Engineer: What is the target?

Analyst: It is the DNA-directed RNA polymerase subunit RPC12/RpoP from Rhizobium, possibly just one domain of it. The site spans strands and neighbouring helices and loops, mixing charged, polar and hydrophobic side chains. Every structure and binding effect here is inferred by computation, not observed.

Engineer: The target sequence is: MPEIHPFKRLRSWTLRTAQDQGQILVVRCDYCRVTYRYLPVDLLELCGDLTLDKVLDRFRCNRCGKKHYLNLKLHFPHGSEYGSLPVRRLKEVRTVAVPIWSEDVLR

The starting nanobody, numbered sequentially rather than by an antibody scheme, is: QVQLVESGGGVVQPGRSLRLSCAASGSLDRFLSIGWYRQAPGKQRELVASISLQRGRINYADSVKGRFTISRDNSKNTMYLQMNSLKPEDTAVYYCYADDIGVGGDDDDDDDDYWGQGTQVTVSS

Predicted complex (target, then binder):
């Protein structure tokens, strides 16, 4: 039986598929060894329906700020984890105006 | 259930090289990442080098870039750390690790984290 292909597995899953399969996203930073847990519904709102490798590329570790040390595992929660497993929740997405300037001459 | 055993540590003069080995009792391909940490006396354990098997990416701490090289031989279930141009600051216990990310909620145990017992590297003039 072949071993799991971690890179291929991330590219073959989307946030929508993870949500449909009842999965949560568990993200670990190799540098800090901190672990964060996210719900697909929140990430769908934040960045739309992406493959999980592209979702992971948007993450940075909240402790060290590094992006290249992150790994992701899908986890199907069991009954005892409801009410006890900590997850990060998306509270709000804000947009900001970014001015773009060019140089010209007085006319 | 995978056992990790380091070897290759020792006492060397500055500027010399050592090669650490980490033999695993089973396949390393089941893990999301593998690599090496080190801990000097009175300091926190710090990452030295890692291979993200999931991402196909190798990372090095800034303090060892260009001097250390991580590698592995899947046929022997073994990973290596080639340490060149050793400095007194590299003196530490070196640990190999293998990680399959613990969920972290229930009992906060990392039952998919595996560590070796460590091998001492001492760089002294």
């Amino acid at each position: 039986m072949p071993e799991i292909h971690p890179f291929k597995r991330l590219r073959s899953w989307t946030l929508r598929t993870a949500q449909d399969q009842g999965q949560i996203l568990v993200v670990r930073c190799d540098y800090c060894r901190v672990t964060y847990r996210y719900l697909p519904v929140d990430l769908l709102e934040l960045c739309g329906d992406l493959t999980l490798d592209k979702v992971l590329d948007r993450f940075r570790c909240n402790r060290c700020g590094k992006k290249h040390y992150l790994n992701l595992k899908l986890h199907f929660p069991h009954g005892s984890e409801y009410g006890s497993l900590p997850v990060r929740r998306l509270k709000e997405v804000r947009t900001v105006a970014v001015p773009i300037w060019s140089e010209d001459v007085l006319r | 259930q995978v056992q990790l055993v380091e070897s290759g540590g020792g006492v060397v003069q500055p500027g010399r090289s050592l090669r650490l080995s980490c033999a695993a009792s089973g396949s390393l391909d089941r893990f999301l990442s593998i690599g090496w940490y080190r801990q000097a006396p009175g300091k926190q354990r710090e990452l030295v080098a890692s291979i993200s098997l999931q991402r196909g990416r190798i990372n090095y701490a800034d303090s060892v870039k260009g001097r250390f090289t991580i590698s592995r031989d899947n046929s022997k279930n073994t990973m290596y750390l080639q340490m060149n141009s050793l400095k007194p600051e590299d003196t530490a216990v070196y640990y190999c690790y293998a990680d399959d990310i613990g969920v972290g909620g229930d009992d906060d145990d990392d039952d998919d984290d595996y560590w070796g017992q460590g091998t001492q590297v001492t760089v002294s003039s």

What does the opening round, V103P/D113E, do?

Analyst: It ranks higher and becomes the best design so far. In CDR3, Pro103 keeps valine's backbone hydrogen bond to target Arg37 and its contact with target His75. Glu113 pairs with target Arg33, while the salt bridge to target Arg28 passes to binder Asp112. Proline may stiffen the loop, but the substitutions arrive together, so neither gets sole credit.

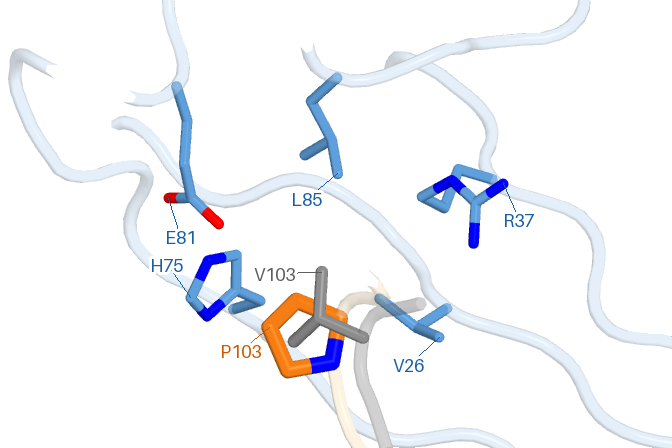
V103P near target Arg37 and His75, with the old side chain gray, the new one orange and target residues blue. These views use one predicted model apiece and draw its polar contacts as dashes; the text goes by what most predictions agree on, which may be fewer bonds.

Engineer: What about D99Y/D112E, also in CDR3?

Analyst: That pair is expected to hurt and is dropped. Binder Asp99 forms salt bridges with target Arg28 and Arg33, whereas tyrosine only rests against Arg28. Glu112 trades Arg28 for target Lys73, and the pose shifts. Taking acidic partners away from the arginines is a plausible cause.

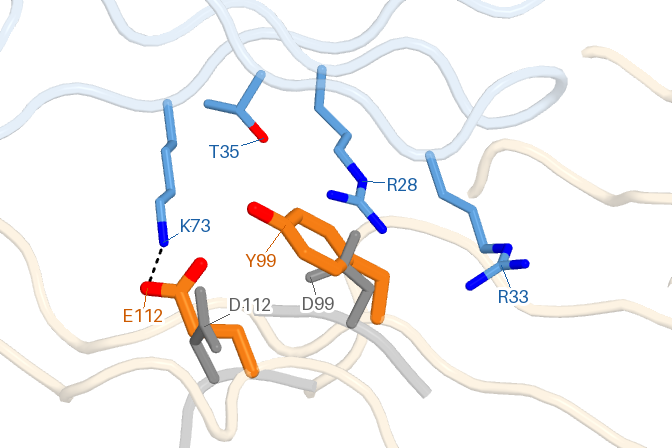
D99Y/D112E with target Arg28, Arg33 and Lys73.

Engineer: And Y97V?

Analyst: It is predicted to boost binding, so it is carried forward. Tyr97, at the base of CDR3, only grazes target Asp30 and Arg33, and valine just brushes Arg33. Elsewhere, binder Ser50 gains contact with target Asp30, and binder Gln54 with target Phe7. Removing the ring may let the surfaces settle together.

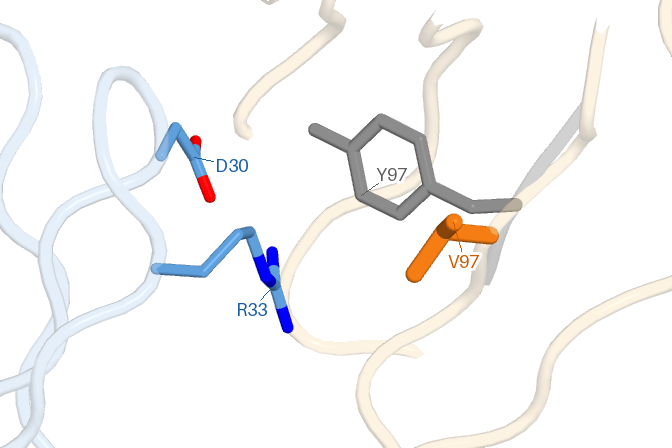
Y97V beside target Asp30 and Arg33.

Engineer: How does L32I/D108N fare?

Analyst: It ranks higher, giving a new best design so far. In CDR1, Leu32 hardly reaches target Asn71 and Leu72, but isoleucine sits against target Phe7, Asn71 and Lys73. Its branching may suit that surface better. Position 108 in CDR3 has no lasting target contact either way, though a benefit from removing its charge cannot be excluded.

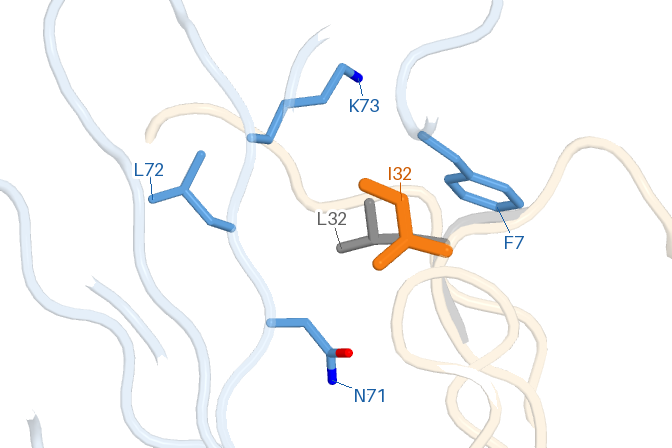
L32I among target Phe7, Asn71, Leu72 and Lys73.

Engineer: What happens with L53Y/R55N in CDR2?

Analyst: The result is expected to be a much weaker binder, and it is set aside. Binder Leu53 lies against target Phe7, which tyrosine scarcely meets. Binder Arg55 lays its long chain along target Leu10 and Leu56 and pairs with target Asp57. Short, neutral asparagine does neither, and the pose moves. Either loss could contribute.

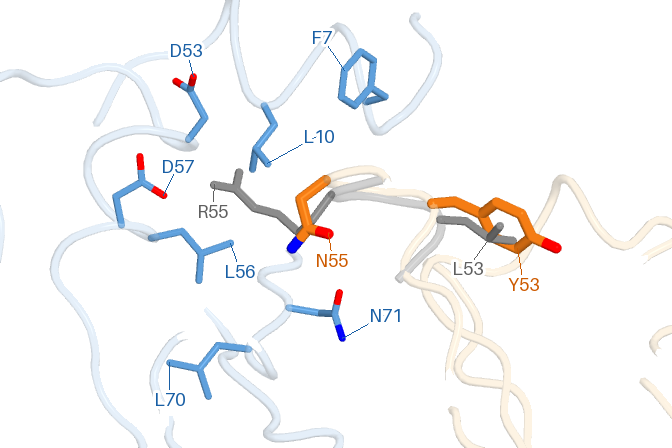
L53Y/R55N with target Phe7, Leu10, Leu56 and Asp57.

Engineer: And F31M/P103Y?

Analyst: It ranks lower than the best design so far. Phe31 in CDR1 has only a glancing contact with target Phe7, and methionine has no steady partner. Tyr103 meets target Glu3 instead of His75. In the altered pose, binder Asp100 loses target Lys73 and binder Ile101 loses target Val26, suggesting that CDR3 has been unseated.

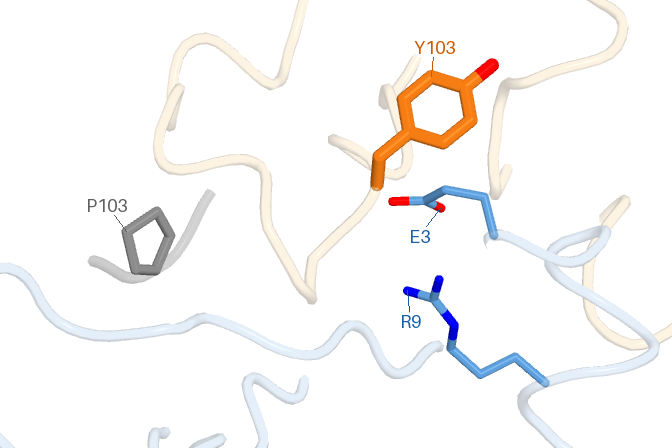
P103Y near target Glu3 and Arg9, with the old binder laid onto the new pose.

Engineer: What does S52A do?

Analyst: It is predicted to diminish binding. Ser52 in CDR2 hydrogen-bonds to target Asn71, and alanine lacks the hydroxyl to do so. Binder Gln54 also loses contact with Asn71. That small polar group appears to help position the loop, so serine stays.

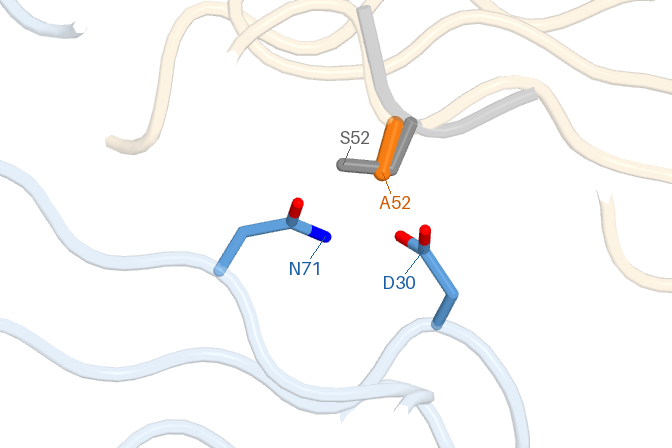
S52A with target Asp30 and Asn71.

Engineer: How about E113Y?

Analyst: This substitution is expected to hurt as well. By now, binder Glu113 bridges both target Arg28 and Arg33. Tyrosine lies against them and hydrogen-bonds to Arg28, but carries no charge. Binder Tyr37 and Asp99 also lose their polar links to Arg33. An aromatic ring seems a poor exchange for an acid here.

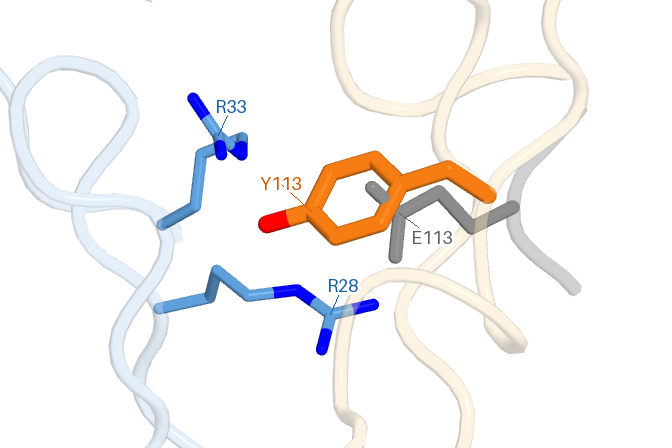
E113Y facing target Arg28 and Arg33.

Engineer: What comes of S33F/S50D?

Analyst: It ranks far lower and is discarded. Both binder serines meet target Asp30, Ser33 in CDR1 through a hydrogen bond and Ser50 in CDR2 through close contact. The variant cannot be placed reliably, so its contacts are unknown. Crowding by phenylalanine and repulsion between aspartates are only possible explanations.

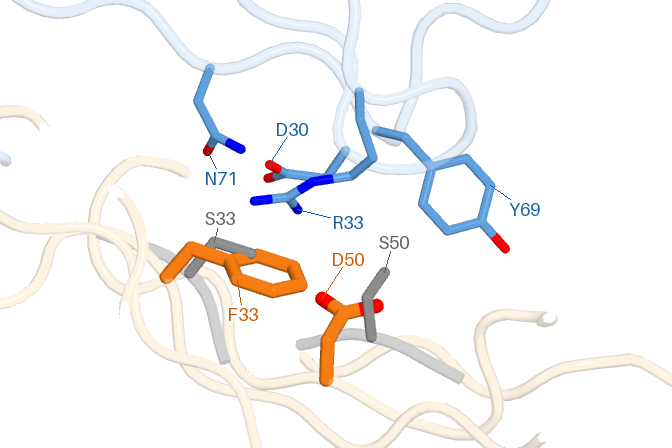
S33F/S50D with target Asp30, Arg33, Tyr69 and Asn71.

Engineer: And D99W/G105I in CDR3?

Analyst: The prediction is a weaker binder. Tryptophan spreads across target Val26, Arg28, Asn71 and Lys73, but gives up Asp99's salt bridges. Position 105 makes only faint contacts before and after. The pose shifts and binder Ile101 leaves target Val26, so the added hydrophobic surface apparently fails to repay what is lost.

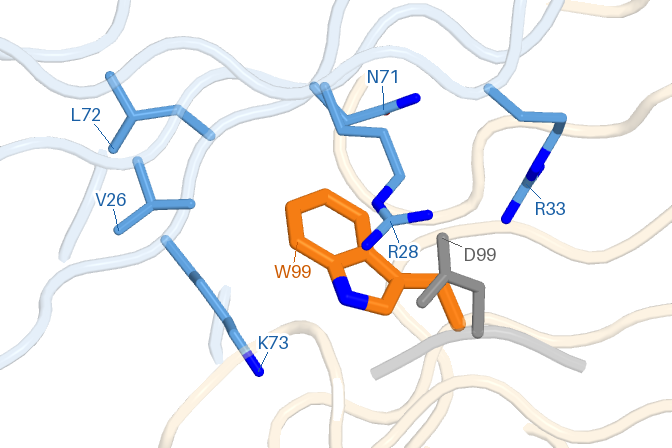
D99W among target Val26, Arg28, Arg33, Asn71 and Lys73.

Engineer: What about R55Y?

Analyst: It ranks lower, so arginine remains. Tyrosine preserves the contacts with target Leu10 and Leu56 and adds target Asp53, but the salt bridge to target Asp57 disappears. Binder Leu53 also comes off target Phe7. Together with the asparagine variant, this suggests that position 55 benefits from positive charge as well as reach.

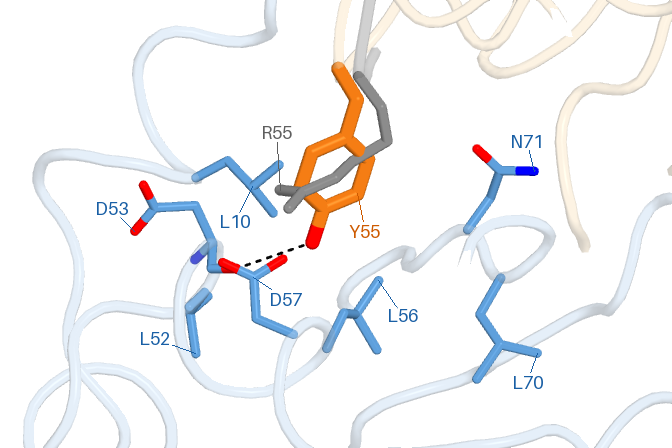
R55Y beside target Leu10, Asp53, Leu56 and Asp57.

Engineer: How does D99T do?

Analyst: It is predicted to diminish binding sharply. Threonine still touches target Arg28 but cannot form salt bridges with it or Arg33. Binder Tyr37 loses its hydrogen bond to Arg33, and binder Arg45 now lies near that like charge. This lone substitution suggests that Asp99's charge is worth keeping, despite its closeness to target Asp30.

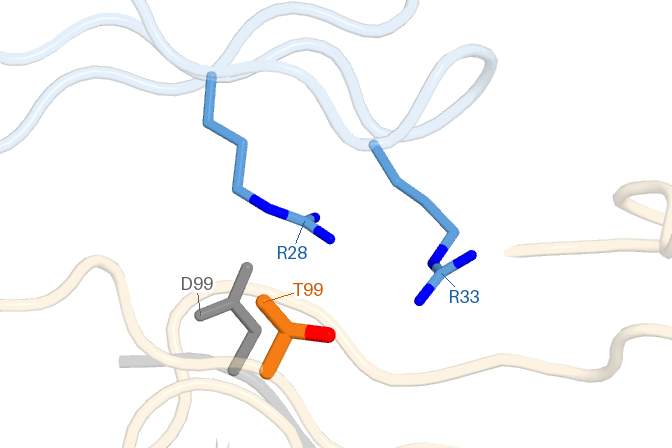
D99T facing target Arg28 and Arg33.

Engineer: And I101F?

Analyst: It ranks about the same, and the best design so far stands. Like isoleucine, this CDR3 phenylalanine contacts target Val26, Arg28, Asn71, Leu72 and Lys73. It gains a backbone hydrogen bond to Lys73 while binder Asp100 loses its own. The patch seems to accept either hydrophobic shape.

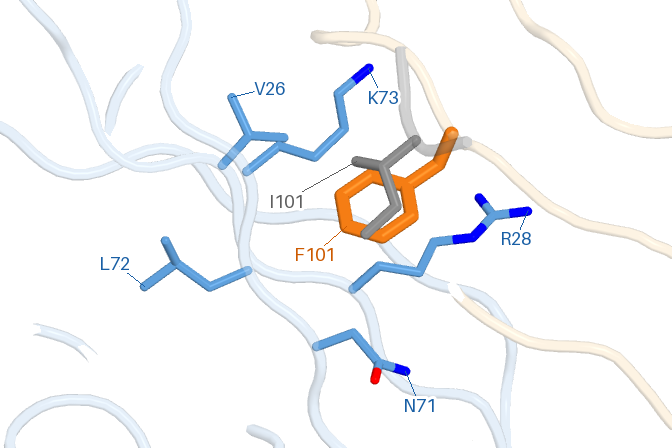
I101F against target Val26, Arg28, Asn71, Leu72 and Lys73.

Engineer: What is the effect of S50D/N59D in CDR2?

Analyst: It is expected to hurt badly. Binder Asp50 puts a negative charge next to target Asp30. Binder Asp59 still touches target Tyr69, but lacks asparagine's hydrogen bond to the backbone of target His68, and the pose changes. Both variants containing S50D fare poorly, which fits repulsion, though neither isolates it.

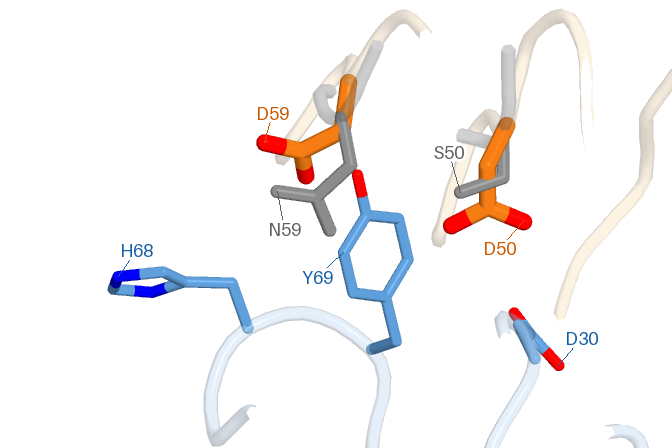
S50D/N59D with target Asp30, His68 and Tyr69.

Engineer: And N59Y?

Analyst: That ranks far lower. Tyrosine maintains contact with target Tyr69 but, like aspartate, loses the hydrogen bond to the target's His68 backbone. Binder Ser50 also slips off target Asp30. The asparagine amide probably anchors this edge of the interface.

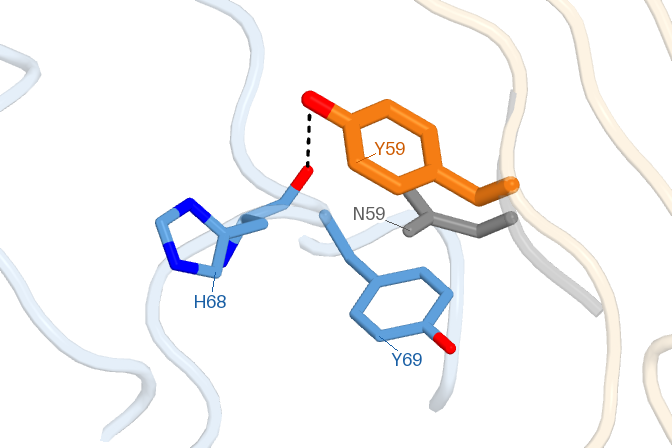
N59Y beside target His68 and Tyr69.

Engineer: What about I32L/P103V?

Analyst: Restoring those starting residues is predicted to diminish binding. Binder Leu32 keeps target Lys73 but loses Phe7 and Asn71, while binder Val103 no longer holds target His75. The pose shifts, and binder Asp100 lets go of Lys73. This supports keeping isoleucine and proline together, without separating their contributions.

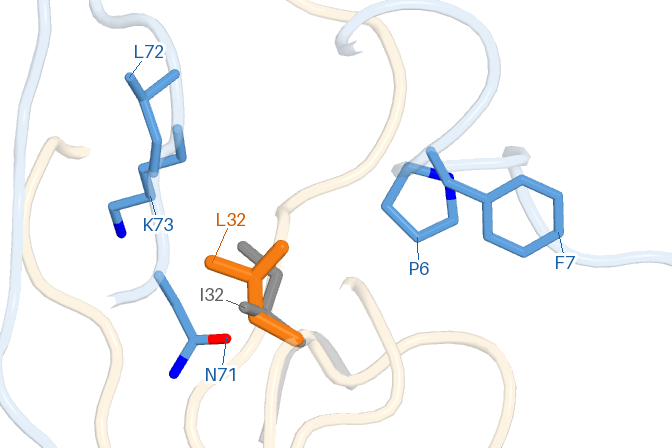
I32L near target Phe7, Asn71 and Lys73.

Engineer: Which design comes out best overall?

Analyst: The one from round four, carrying L32I/Y97V/V103P/D108N/D113E. It ranks far higher than the start, and its interface is predicted with confidence.

Its sequence is: QVQLVESGGGVVQPGRSLRLSCAASGSLDRFISIGWYRQAPGKQRELVASISLQRGRINYADSVKGRFTISRDNSKNTMYLQMNSLKPEDTAVYYCVADDIGPGGDDNDDDDEYWGQGTQVTVSS

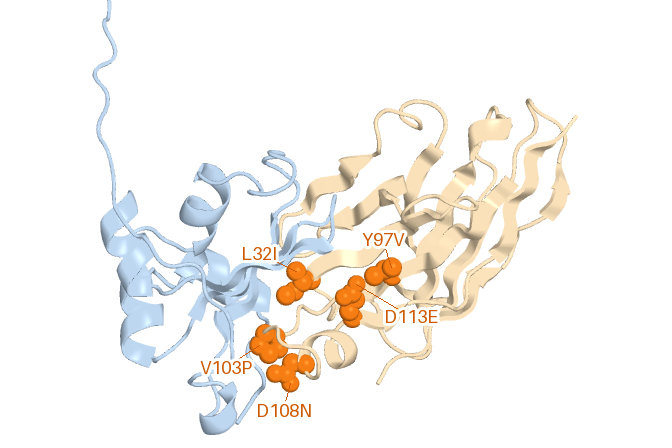
The final complex, with the target pale blue, the binder pale orange and side chains that differ from the start as orange spheres.

Engineer: So what does this target want from a binder?

Analyst: The predictions favor acids at binder positions 99 and 113, facing target Arg28 and Arg33, and arginine at 55, spanning target Leu10 and Leu56 to reach Asp57. They favor small polar side chains where hydrogen bonds matter: Ser52 for target Asn71 and Asn59 for the His68 backbone. Around target Asp30, the best design keeps binder Ser33 and Ser50, with compact Val97 nearby.

Hydrophobic contact comes from binder Ile32 and Leu53 at target Phe7, isoleucine or phenylalanine at 101 over target Val26, and Pro103 at target His75. Binder Asp100 holds target Lys73, and framework Tyr37 and Leu47 add support, though none of these is varied. The predictions argue against trading salt bridges for aromatic bulk, removing the hydrogen-bonding groups at 52 and 59, and, less certainly, adding bulk or negative charge at the serines beside target Asp30.